The target is an ATP-binding protein from Betaproteobacteria, or possibly one domain of it.

Target sequence: MNPPEFERFQGNAQDRGVLFYYAGAFSPPVIAAAADSLKTRLATEDASGPAKRKLFSTFVEMAQNILHYAADTPAADGSPPAPHGAIAVGREDDPGSTGHYWIVCRNPVDQAYVERLACKLDAVRAMSLEQIKQSYREQLRNAEHARTDTISRGAGLGLLTIARDACAPLEYSFTPTTDPSGRTTLFYVKACI

Starting minibinder: MFKAFIEFILEYAKNPEAKKLVEEYSEKNGSFYAAMIILRIALSDDEEEIELKKKILEKRKKQ

Computed backbone of the complex, before any changes:
Amino acid sequence: MNPPEFERFQGNAQDRGVLFYYAGAFSPPVIAAAADSLKTRLATEDASGPAKRKLFSTFVEMAQNILHYAADTPAADGSPPAPHGAIAVGREDDPGSTGHYWIVCRNPVDQAYVERLACKLDAVRAMSLEQIKQSYREQLRNAEHARTDTISRGAGLGLLTIARDACAPLEYSFTPTTDPSGRTTLFYVKACI
Amino acid sequence: MFKAFIEFILEYAKNPEAKKLVEEYSEKNGSFYAAMIILRIALSDDEEEIELKKKILEKRKKQ
């Protein structure tokens, strides 16, 4: 990366309205630092209070999903594997969009979870807002009583929270990783606020 | 460590109980999961969500 290359990169990010970007290992201290940075960045935005609350909440839910459900990535220095991913926030400049902001996360997931995650996302995309609220309450009641179903509880509740606050159906995709074992795939989700 | 969460809750919270929950969290040097539950309560205007999250928070305190 030389100075002209960095200037083009920075200019492209500014043109796309990028407000925040992080890629790397996720941990509670990292999420806390990222949340502080985002809060500071949102303070200068001309967004309404409700929009700022939804942005911050969605960011934290996506970061928590990476922390708990991203496939671990081996560290190059022999450190223990840790959940890794990327999260970005920006202003929407698409004239066809109903929202003013976008949030994207990208993380590897275990291939064994892809079908269940895709089915859940497709079901949520087909729901009305009232159906999303009802499904959330049902899963929250199950989580309050259940002690062992962490996969269903974590992925379902976080995704329903994100979908409830989004101004459009969630966009998602799965793409192959460079991992030759085929044990992981890259998961992308985008919410519009 | 979770100062941004506390400041965000105090500035943008919809739930009038959020200040009390934040104070209790700060006294116990609470976990990341407790902070997430409190944040969700503070941002909610859904009475059923608030009550269910409070029950979950209480169960975590007893453990």
């Amino acid at each position: 990366m030389n100075p002209p290359e960095f200037e083009r990169f920075q200019g492209n990010a500014q043109d796309r309205g990028v407000l925040f970007y992080y890629a790397g290992a996720f941990s509670p201290p990292v999420i806390a630092a990222a949340a502080d940075s985002l809060k500071t960045r949102l303070a200068t935005e001309d967004a309404s209070g409700p929009a700022k609350r939804k942005l911050f909440s969605t960011f934290v839910e996506m970061a928590q999903n990476i922390l708990h459900y991203a496939a671990d990535t081996p560290a190059a220095d022999g450190s223990p594997p840790a959940p890794h991913g990327a999260i970005a926030v920006g202003r929407e400049d698409d004239p066809g969009s109903t929202g003013h902001y976008w949030i994207v996360c990208r993380n590897p997931v275990d291939q064994a979870y892809v079908e269940r995650l895709a089915c859940k996302l497709d079901a949520v995309r087909a729901m009305s807002l009232e159906q999303i609220k009802q499904s959330y309450r049902e899963q929250l009641r199950n989580a309050e009583h259940a002690r062992t179903d962490t996969i269903s509880r974590g992925a379902g509740l976080g995704l329903l929270t994100i979908a409830r606050d989004a101004c459009a159906p969630l966009e998602y995709s799965f793409t192959p990783t460079t991992d030759p074992s085929g044990r992981t795939t890259l998961f992308y989700v985008k919410a519009c606020i | 460590m979770f100062k941004a969460f506390i400041e965000f809750i105090l500035e943008y919270a919809k739930n009038p109980e959020a200040k009390k929950l934040v104070e209790e969290y700060s006294e116990k040097n609470g976990s990341f999961y407790a902070a997430m539950i409190i944040l969700r309560i503070a941002l909610s205007d859904d009475e059923e969500e608030i009550e269910l999250k409070k029950k979950i928070l209480e169960k975590r305190k007893k453990q």

All structures and binding effects described here are predicted by computation; none has been measured.

## Step 1

What happens when the binder changes tyrosine 12 to glutamine in helix 1 and glutamate 49 to leucine in helix 4?

Result: Predicted binding is weaker, so the starting design remains the incumbent, the best so far. In it, Tyr12 rests against target Lys52 and Arg53, while Glu49 hydrogen-bonds to target Tyr136 and forms a salt bridge with Arg164. Leucine can make neither polar link, which may matter, but the variant cannot be placed reliably on the target.

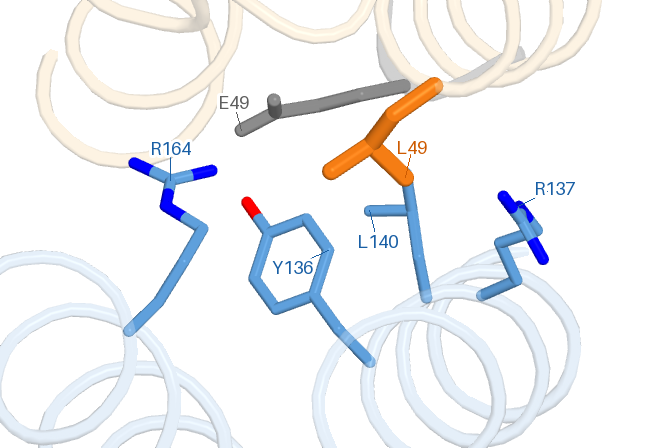
Glutamate 49 to leucine, with the old side chain gray, the new one orange, and target Tyr136, Arg137, Leu140 and Arg164 blue. Throughout, dashed lines are the polar contacts of just the one model drawn; some don't hold up in repeat predictions, and the text doesn't count them.

## Step 2

How does the binder respond to changing phenylalanine 5 to glutamate in helix 1 and phenylalanine 32 to tyrosine in helix 3?

Result: The pair is predicted to diminish binding and is dropped. Phe5 lies against target Ala35, Phe56 and Val60, and binder Phe32 against target Pro28, Ile31 and Leu67. No dependable arrangement emerges for the variant, but these nonpolar patches plausibly disfavor an added charge or hydroxyl.

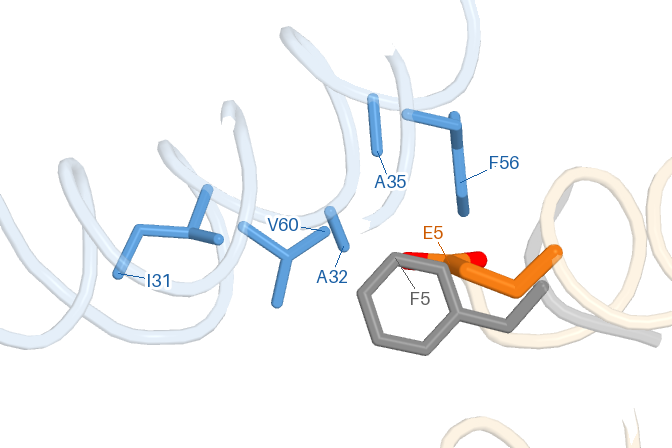
Phenylalanine 5 to glutamate, near target Ala35, Phe56 and Val60.

## Step 3

What follows from changing tyrosine 12 to asparagine and, in helix 4, lysine 53 to asparagine?

Result: Predicted binding is stronger, and both changes enter the incumbent. Asn12 keeps contact with target Arg53 but not Lys52. Binder Asn53 stays against target Leu140, without lysine's hydrogen bond to Tyr136. Meanwhile, binder Phe32 trades target Pro28 for Val60 and Gln64. The shorter side chains may let the binder settle differently, though their own contacts do not explain the gain.

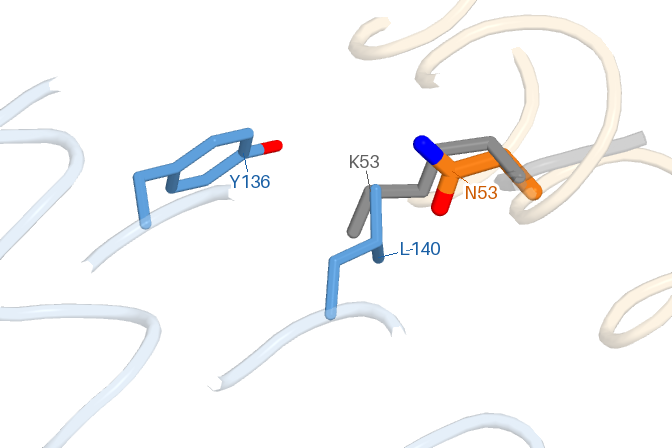
Lysine 53 to asparagine, beside target Tyr136 and Leu140.

## Step 4

What is the effect of changing arginine 40 to methionine and leucine 43 to proline, both in helix 3?

Result: Predicted binding is far weaker, and the incumbent stands. There, Arg40 pairs with target Glu61 and Leu43 meets target Arg53; the variant's position is uncertain. Methionine removes the charge and proline tends to break helices, so either could be responsible.

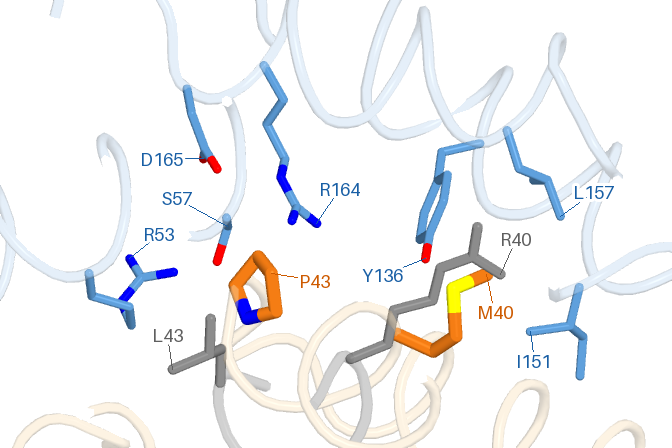
Arginine 40 to methionine and leucine 43 to proline, with target residues including Arg53, Ser57 and Arg164.

## Step 5

How does the design fare with lysine 14 to leucine, in the loop after helix 1, and arginine 60 to glutamate in helix 4?

Result: These changes are predicted to boost binding and are kept. Leu14 settles against target Arg53, which lysine only grazes. Glu60 forms a salt bridge with target Arg153, whereas the old arginine has no lasting partner. Both remove positive charge near target arginines, a likely benefit.

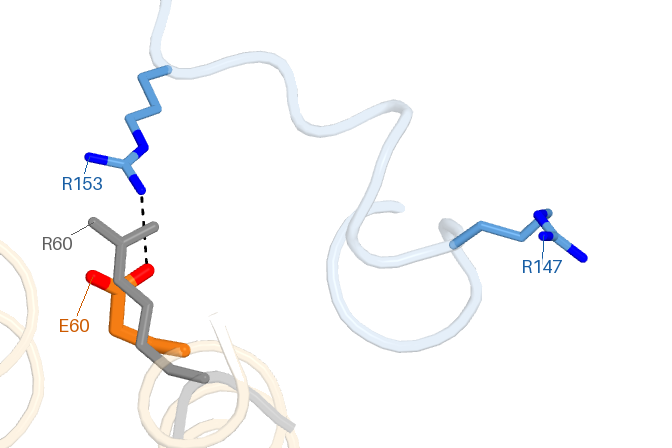
Arginine 60 to glutamate, near target Arg147 and Arg153.

## Step 6

What comes of changing arginine 40 to asparagine and, in the loop after helix 3, aspartate 46 to serine?

Result: The pair is predicted to diminish binding greatly and is discarded. Arg40's salt bridge to target Glu61 gives way to faint contact with Glu61 and Tyr136. Ser46, like aspartate, just brushes target Arg137. The lost bridge is the likelier cause, although neither change is tested alone.

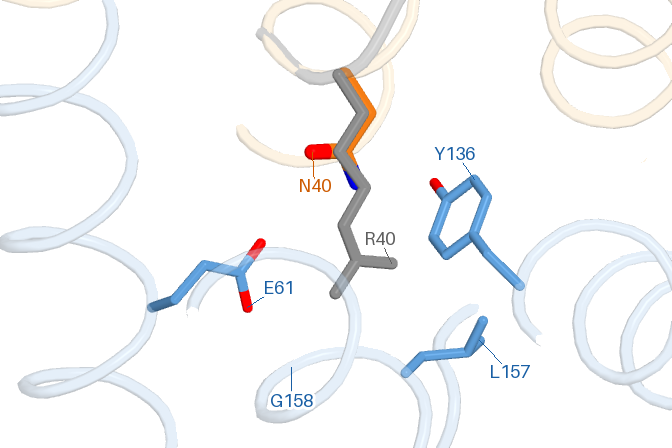
Arginine 40 to asparagine, among target Glu61, Tyr136, Leu157 and Gly158.

## Step 7

What happens on changing leucine 14 to tyrosine and, in helix 4, lysine 55 to arginine?

Result: The incumbent stays, because predicted binding is weaker. Tyr14 keeps the contact with target Arg53 and adds a hydrogen bond, while Arg55 lies against target Glu144 as lysine does. Neither explains the decline, but binder Lys59 loses its hydrogen bond to the backbone of target Ala146, which may contribute.

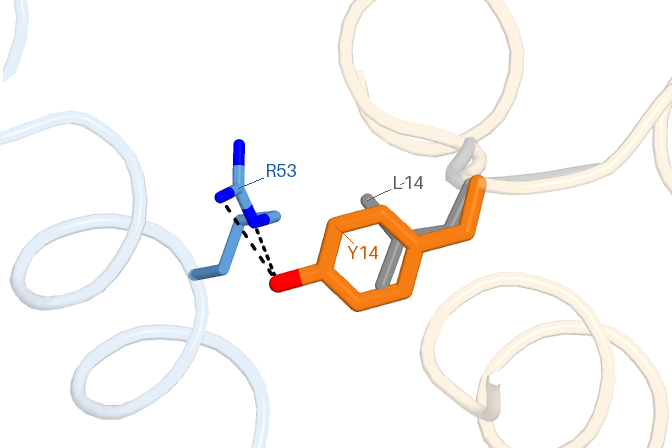
Leucine 14 to tyrosine, beside target Arg53.

## Step 8

How does binding respond to phenylalanine 8 to isoleucine in helix 1 and leucine 52 to glutamate in helix 4?

Result: Predicted binding weakens, and neither change is kept. Position 8 retains target Lys39 and Phe56 but exchanges Arg53 for Ala35. Position 52 retains target Leu140 but loses Arg141 and Glu144. The whole binder shifts, suggesting that one or both of the original hydrophobic side chains help seat it.

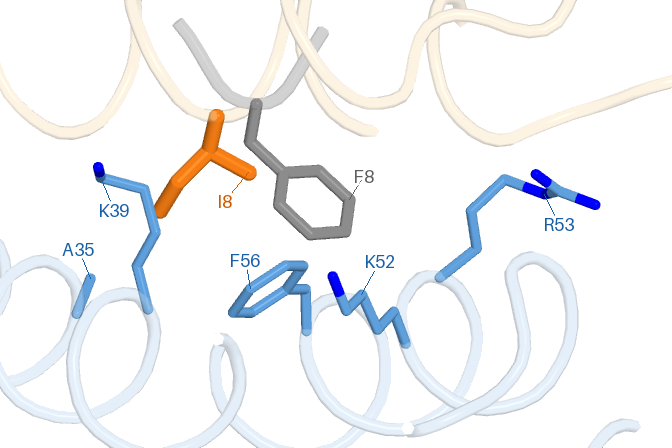
Phenylalanine 8 to isoleucine, near target Ala35, Lys39, Arg53 and Phe56.

## Step 9

What about glutamate 11 to glutamine in helix 1, with glutamine 63 to isoleucine at the binder's tail?

Result: This step is predicted to diminish binding, leaving the incumbent in place. Glu11 forms a salt bridge with target Lys39, which neutral glutamine hardly reaches. Position 63 gives up only a glancing contact with target Arg153, so the missing charge pair probably matters more.

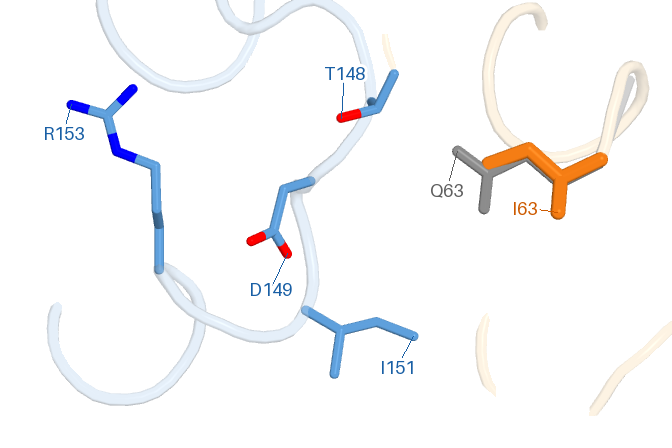
Glutamine 63 to isoleucine, near target Thr148, Asp149, Ile151 and Arg153.

## Step 10

What follows from phenylalanine 5 to isoleucine, plus tyrosine 33 to methionine and methionine 36 to leucine in helix 3?

Result: Together they are predicted to boost binding, giving a new incumbent. Position 5 keeps target Val60 and swaps Ala35 for Phe56. Met33 adds target Ser152 to the existing Arg153 contact, and Leu36 preserves contact with target Val60 and Gln64. A better nonpolar fit is plausible, but no single change can take the credit.

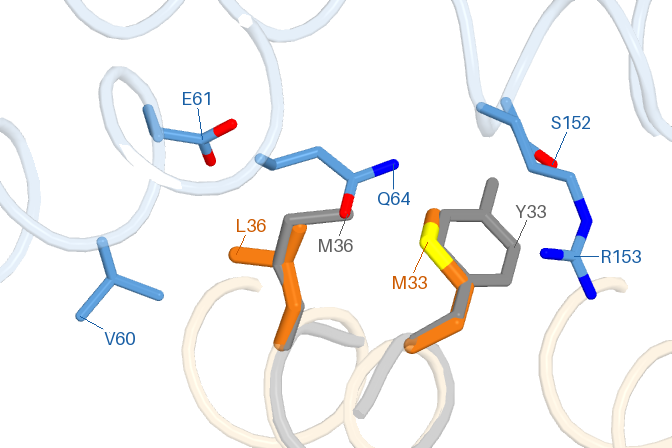
Tyrosine 33 to methionine and methionine 36 to leucine, with target Val60, Gln64, Ser152 and Arg153.

## Step 11

What is the effect of phenylalanine 2 to threonine, in the binder's opening loop, and glutamate 11 to tryptophan?

Result: Predicted binding is much weaker, and both are rejected. Phe2 covers target Pro28 and Ala32, and Glu11 pairs with target Lys39. Neither replacement holds a stable contact, so the drop may reflect losing a hydrophobic anchor and a salt bridge together.

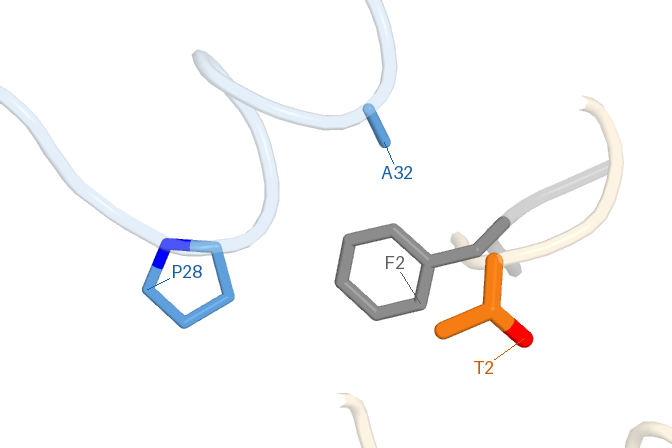
Phenylalanine 2 to threonine, beside target Pro28 and Ala32.

## Step 12

How does the binder fare with lysine 20 to arginine and serine 26 to lysine in helix 2, leucine 43 to methionine in helix 3, and isoleucine 56 to leucine in helix 4?

Result: Predicted binding is stronger, and all four join the incumbent. Met43 nestles against target Arg53 and Ser57, which leucine only skims. Leu56 keeps target Ala143 but loses Leu140, while binder positions 20 and 26 have no regular partner before or after. Methionine's longer reach is an appealing explanation, though it is not isolated.

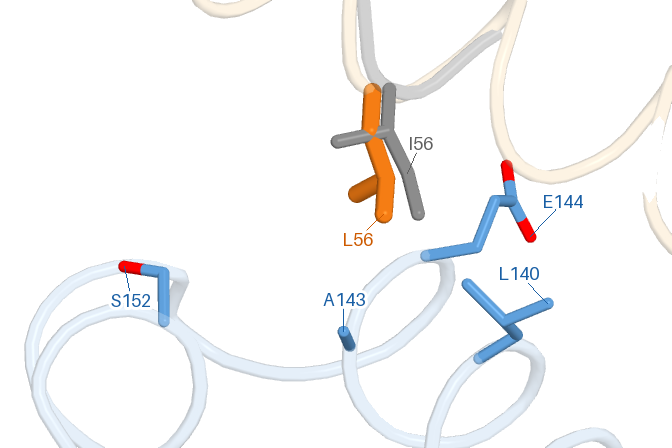
Isoleucine 56 to leucine, near target Leu140, Ala143 and Glu144.

## Step 13

What comes of tyrosine 25 to leucine in helix 2 and lysine 59 to arginine in helix 4?

Result: The combination is predicted to diminish binding and is set aside. Position 59 moves its hydrogen bond from the backbone of target Glu144 to that of Ala143. Neither residue at position 25 engages the target consistently, so the contacts offer no clear cause.

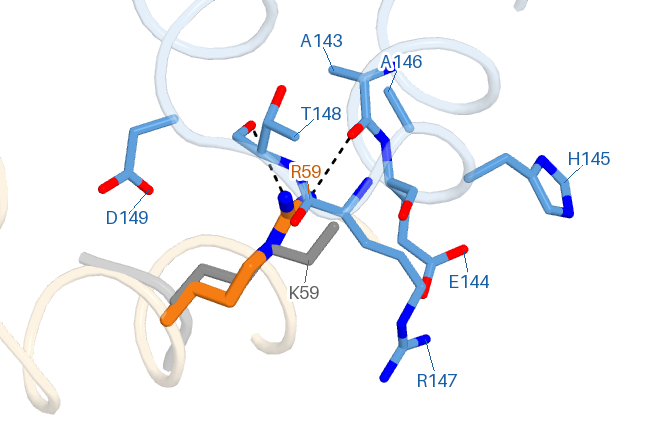
Lysine 59 to arginine, alongside target Ala143 through Asp149.

## Step 14

What if lysine 59 to arginine comes instead with leucine 57 to alanine, also in helix 4?

Result: Predicted binding is about the same, and the incumbent is retained. Arg59 hydrogen-bonds to the target backbone at Ala143 and Thr148 as well as Glu144, but lies against target Arg147, whose like charge may offset any benefit. Position 57 has no persistent target contact either way.

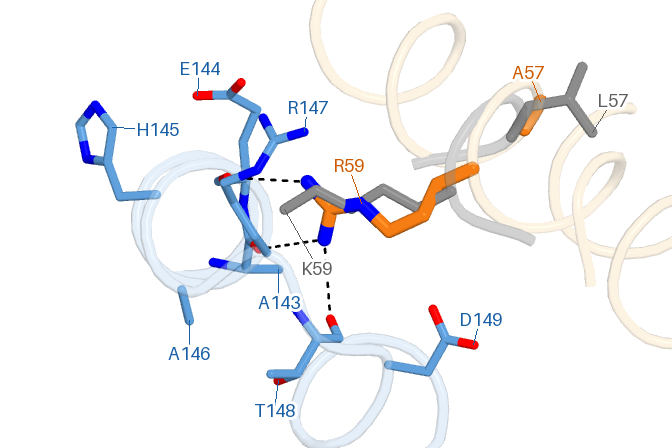
Lysine 59 to arginine and leucine 57 to alanine, with target Ala143 through Asp149.

## Step 15

What happens with glycine 30 to valine, in the loop before helix 3, and isoleucine 38 to leucine within that helix?

Result: Predicted binding is essentially unchanged, so neither is adopted. Neither position holds on to the target before or after. Elsewhere, binder Met1 and Phe2 gain contacts while binder Ala4 and Asn53 lose some, perhaps balancing out.

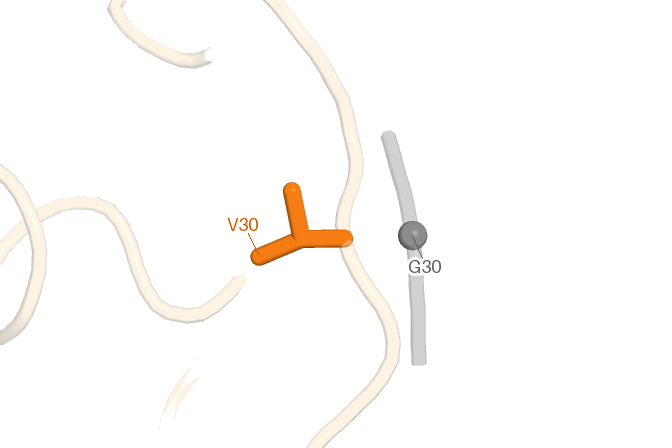
Glycine 30 to valine, with no target residue near enough to show.

## Step 16

How does changing asparagine 12 to tyrosine combine with lysine 59 to arginine?

Result: Predicted binding stays level, and the incumbent holds. Tyr12 keeps target Arg53 and adds Gly49, while Arg59 bonds to the target backbone at Ala143 as well as Glu144. The extra contacts bring no evident benefit. With Arg59 tolerated here and in step 14, the decline in step 13 may stem from replacing binder Tyr25.

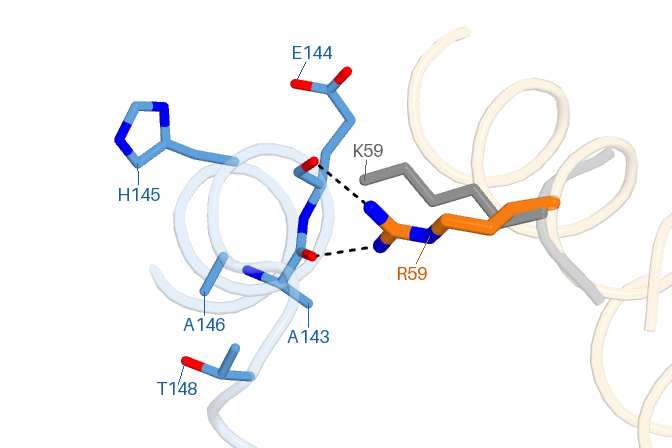
Lysine 59 to arginine, near target Ala143, Glu144 and Thr148.

## Step 17

What follows from two loop changes, leucine 14 to serine and aspartate 46 to proline, together with glutamate 49 to histidine?

Result: The trio is predicted to diminish binding and is not kept. In the incumbent, Asp46 and Glu49 both form salt bridges with target Arg137. Pro46 loses contact, and His49 stays against target Tyr136, Arg137 and Leu140 without a bridge. Ser14 loses only a light touch on target Arg53, so removing the acids seems the likelier cause.

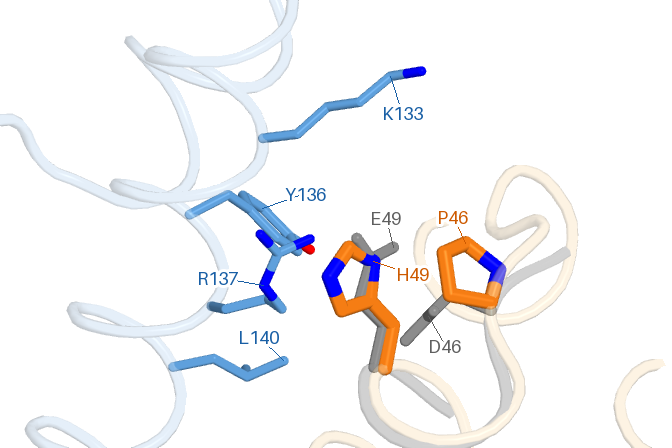
Glutamate 49 to histidine and aspartate 46 to proline, with target Lys133, Tyr136, Arg137 and Leu140.

## Step 18

What is the effect of leucine 14 to tyrosine with leucine 36 to valine?

Result: Predicted binding hardly differs, and the incumbent remains. Tyr14 lacks leucine's marginal contact with target Arg53, while Val36 still meets target Gln64. Both changes seem tolerable here, though the different background leaves tyrosine's role in step 7 unresolved.

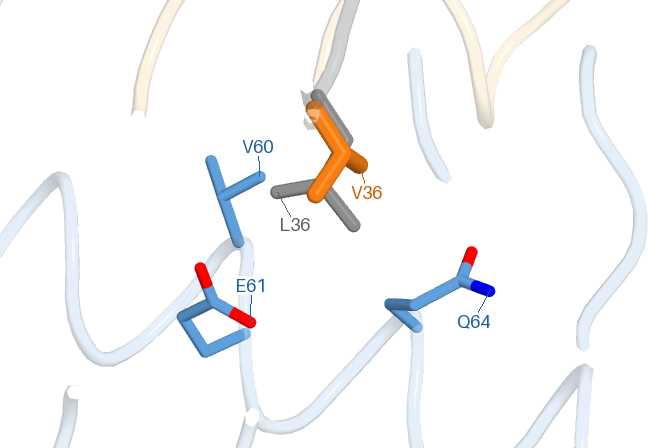
Leucine 36 to valine, near target Val60, Glu61 and Gln64.

## The best design

The best design overall carries the changes from steps 3, 5, 10 and 12. Its predicted binding is far stronger than the starting design's, and its interface is modelled with confidence.

Final sequence: MFKAIIEFILENALNPEAKRLVEEYKEKNGSFMAALIILRIAMSDDEEEIELNKKLLEKEKKQ

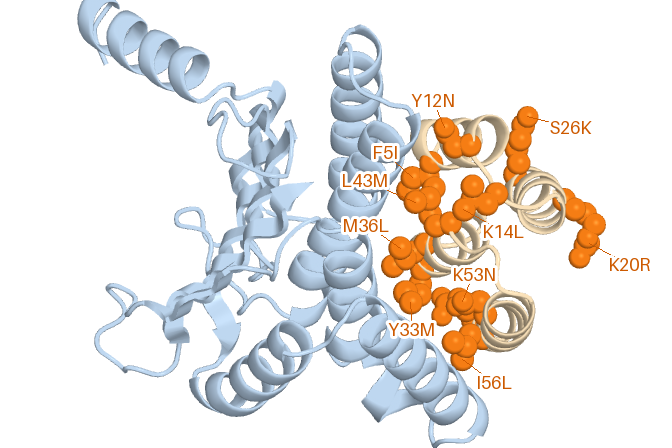
The final complex, with the target pale blue, the binder pale orange, and side chains that differ from the start as orange spheres.

## What this target wants

Because the changes come in groups, preferences at single positions are inferences. The predictions favor a hydrophobic binder face: Phe2 on target Pro28 and Ala32, Ile5 and Phe8 around target Phe56, Phe32 and Leu39 around target Val60, and Met43 on target Arg53 and Ser57. Leucine or valine appears acceptable at binder position 36. In helix 4, Leu52 and Leu56 cover target Leu140 and Ala143 respectively.

Around this face, the predictions favor complementary charges. Binder Arg40 pairs with target Glu61, while binder acids meet the target's basic residues: Glu7 and Glu11 with Lys39, Asp46 and Glu49 with Arg137, and Glu48 with Arg141. Binder Asn53 and Lys59 add hydrogen bonds to target Tyr136 and the Glu144 backbone.

The predictions disfavor designs that put polar or charged side chains at binder positions 2, 5 or 52, remove the charges at 11, 40 or 49, or place proline within helix 3.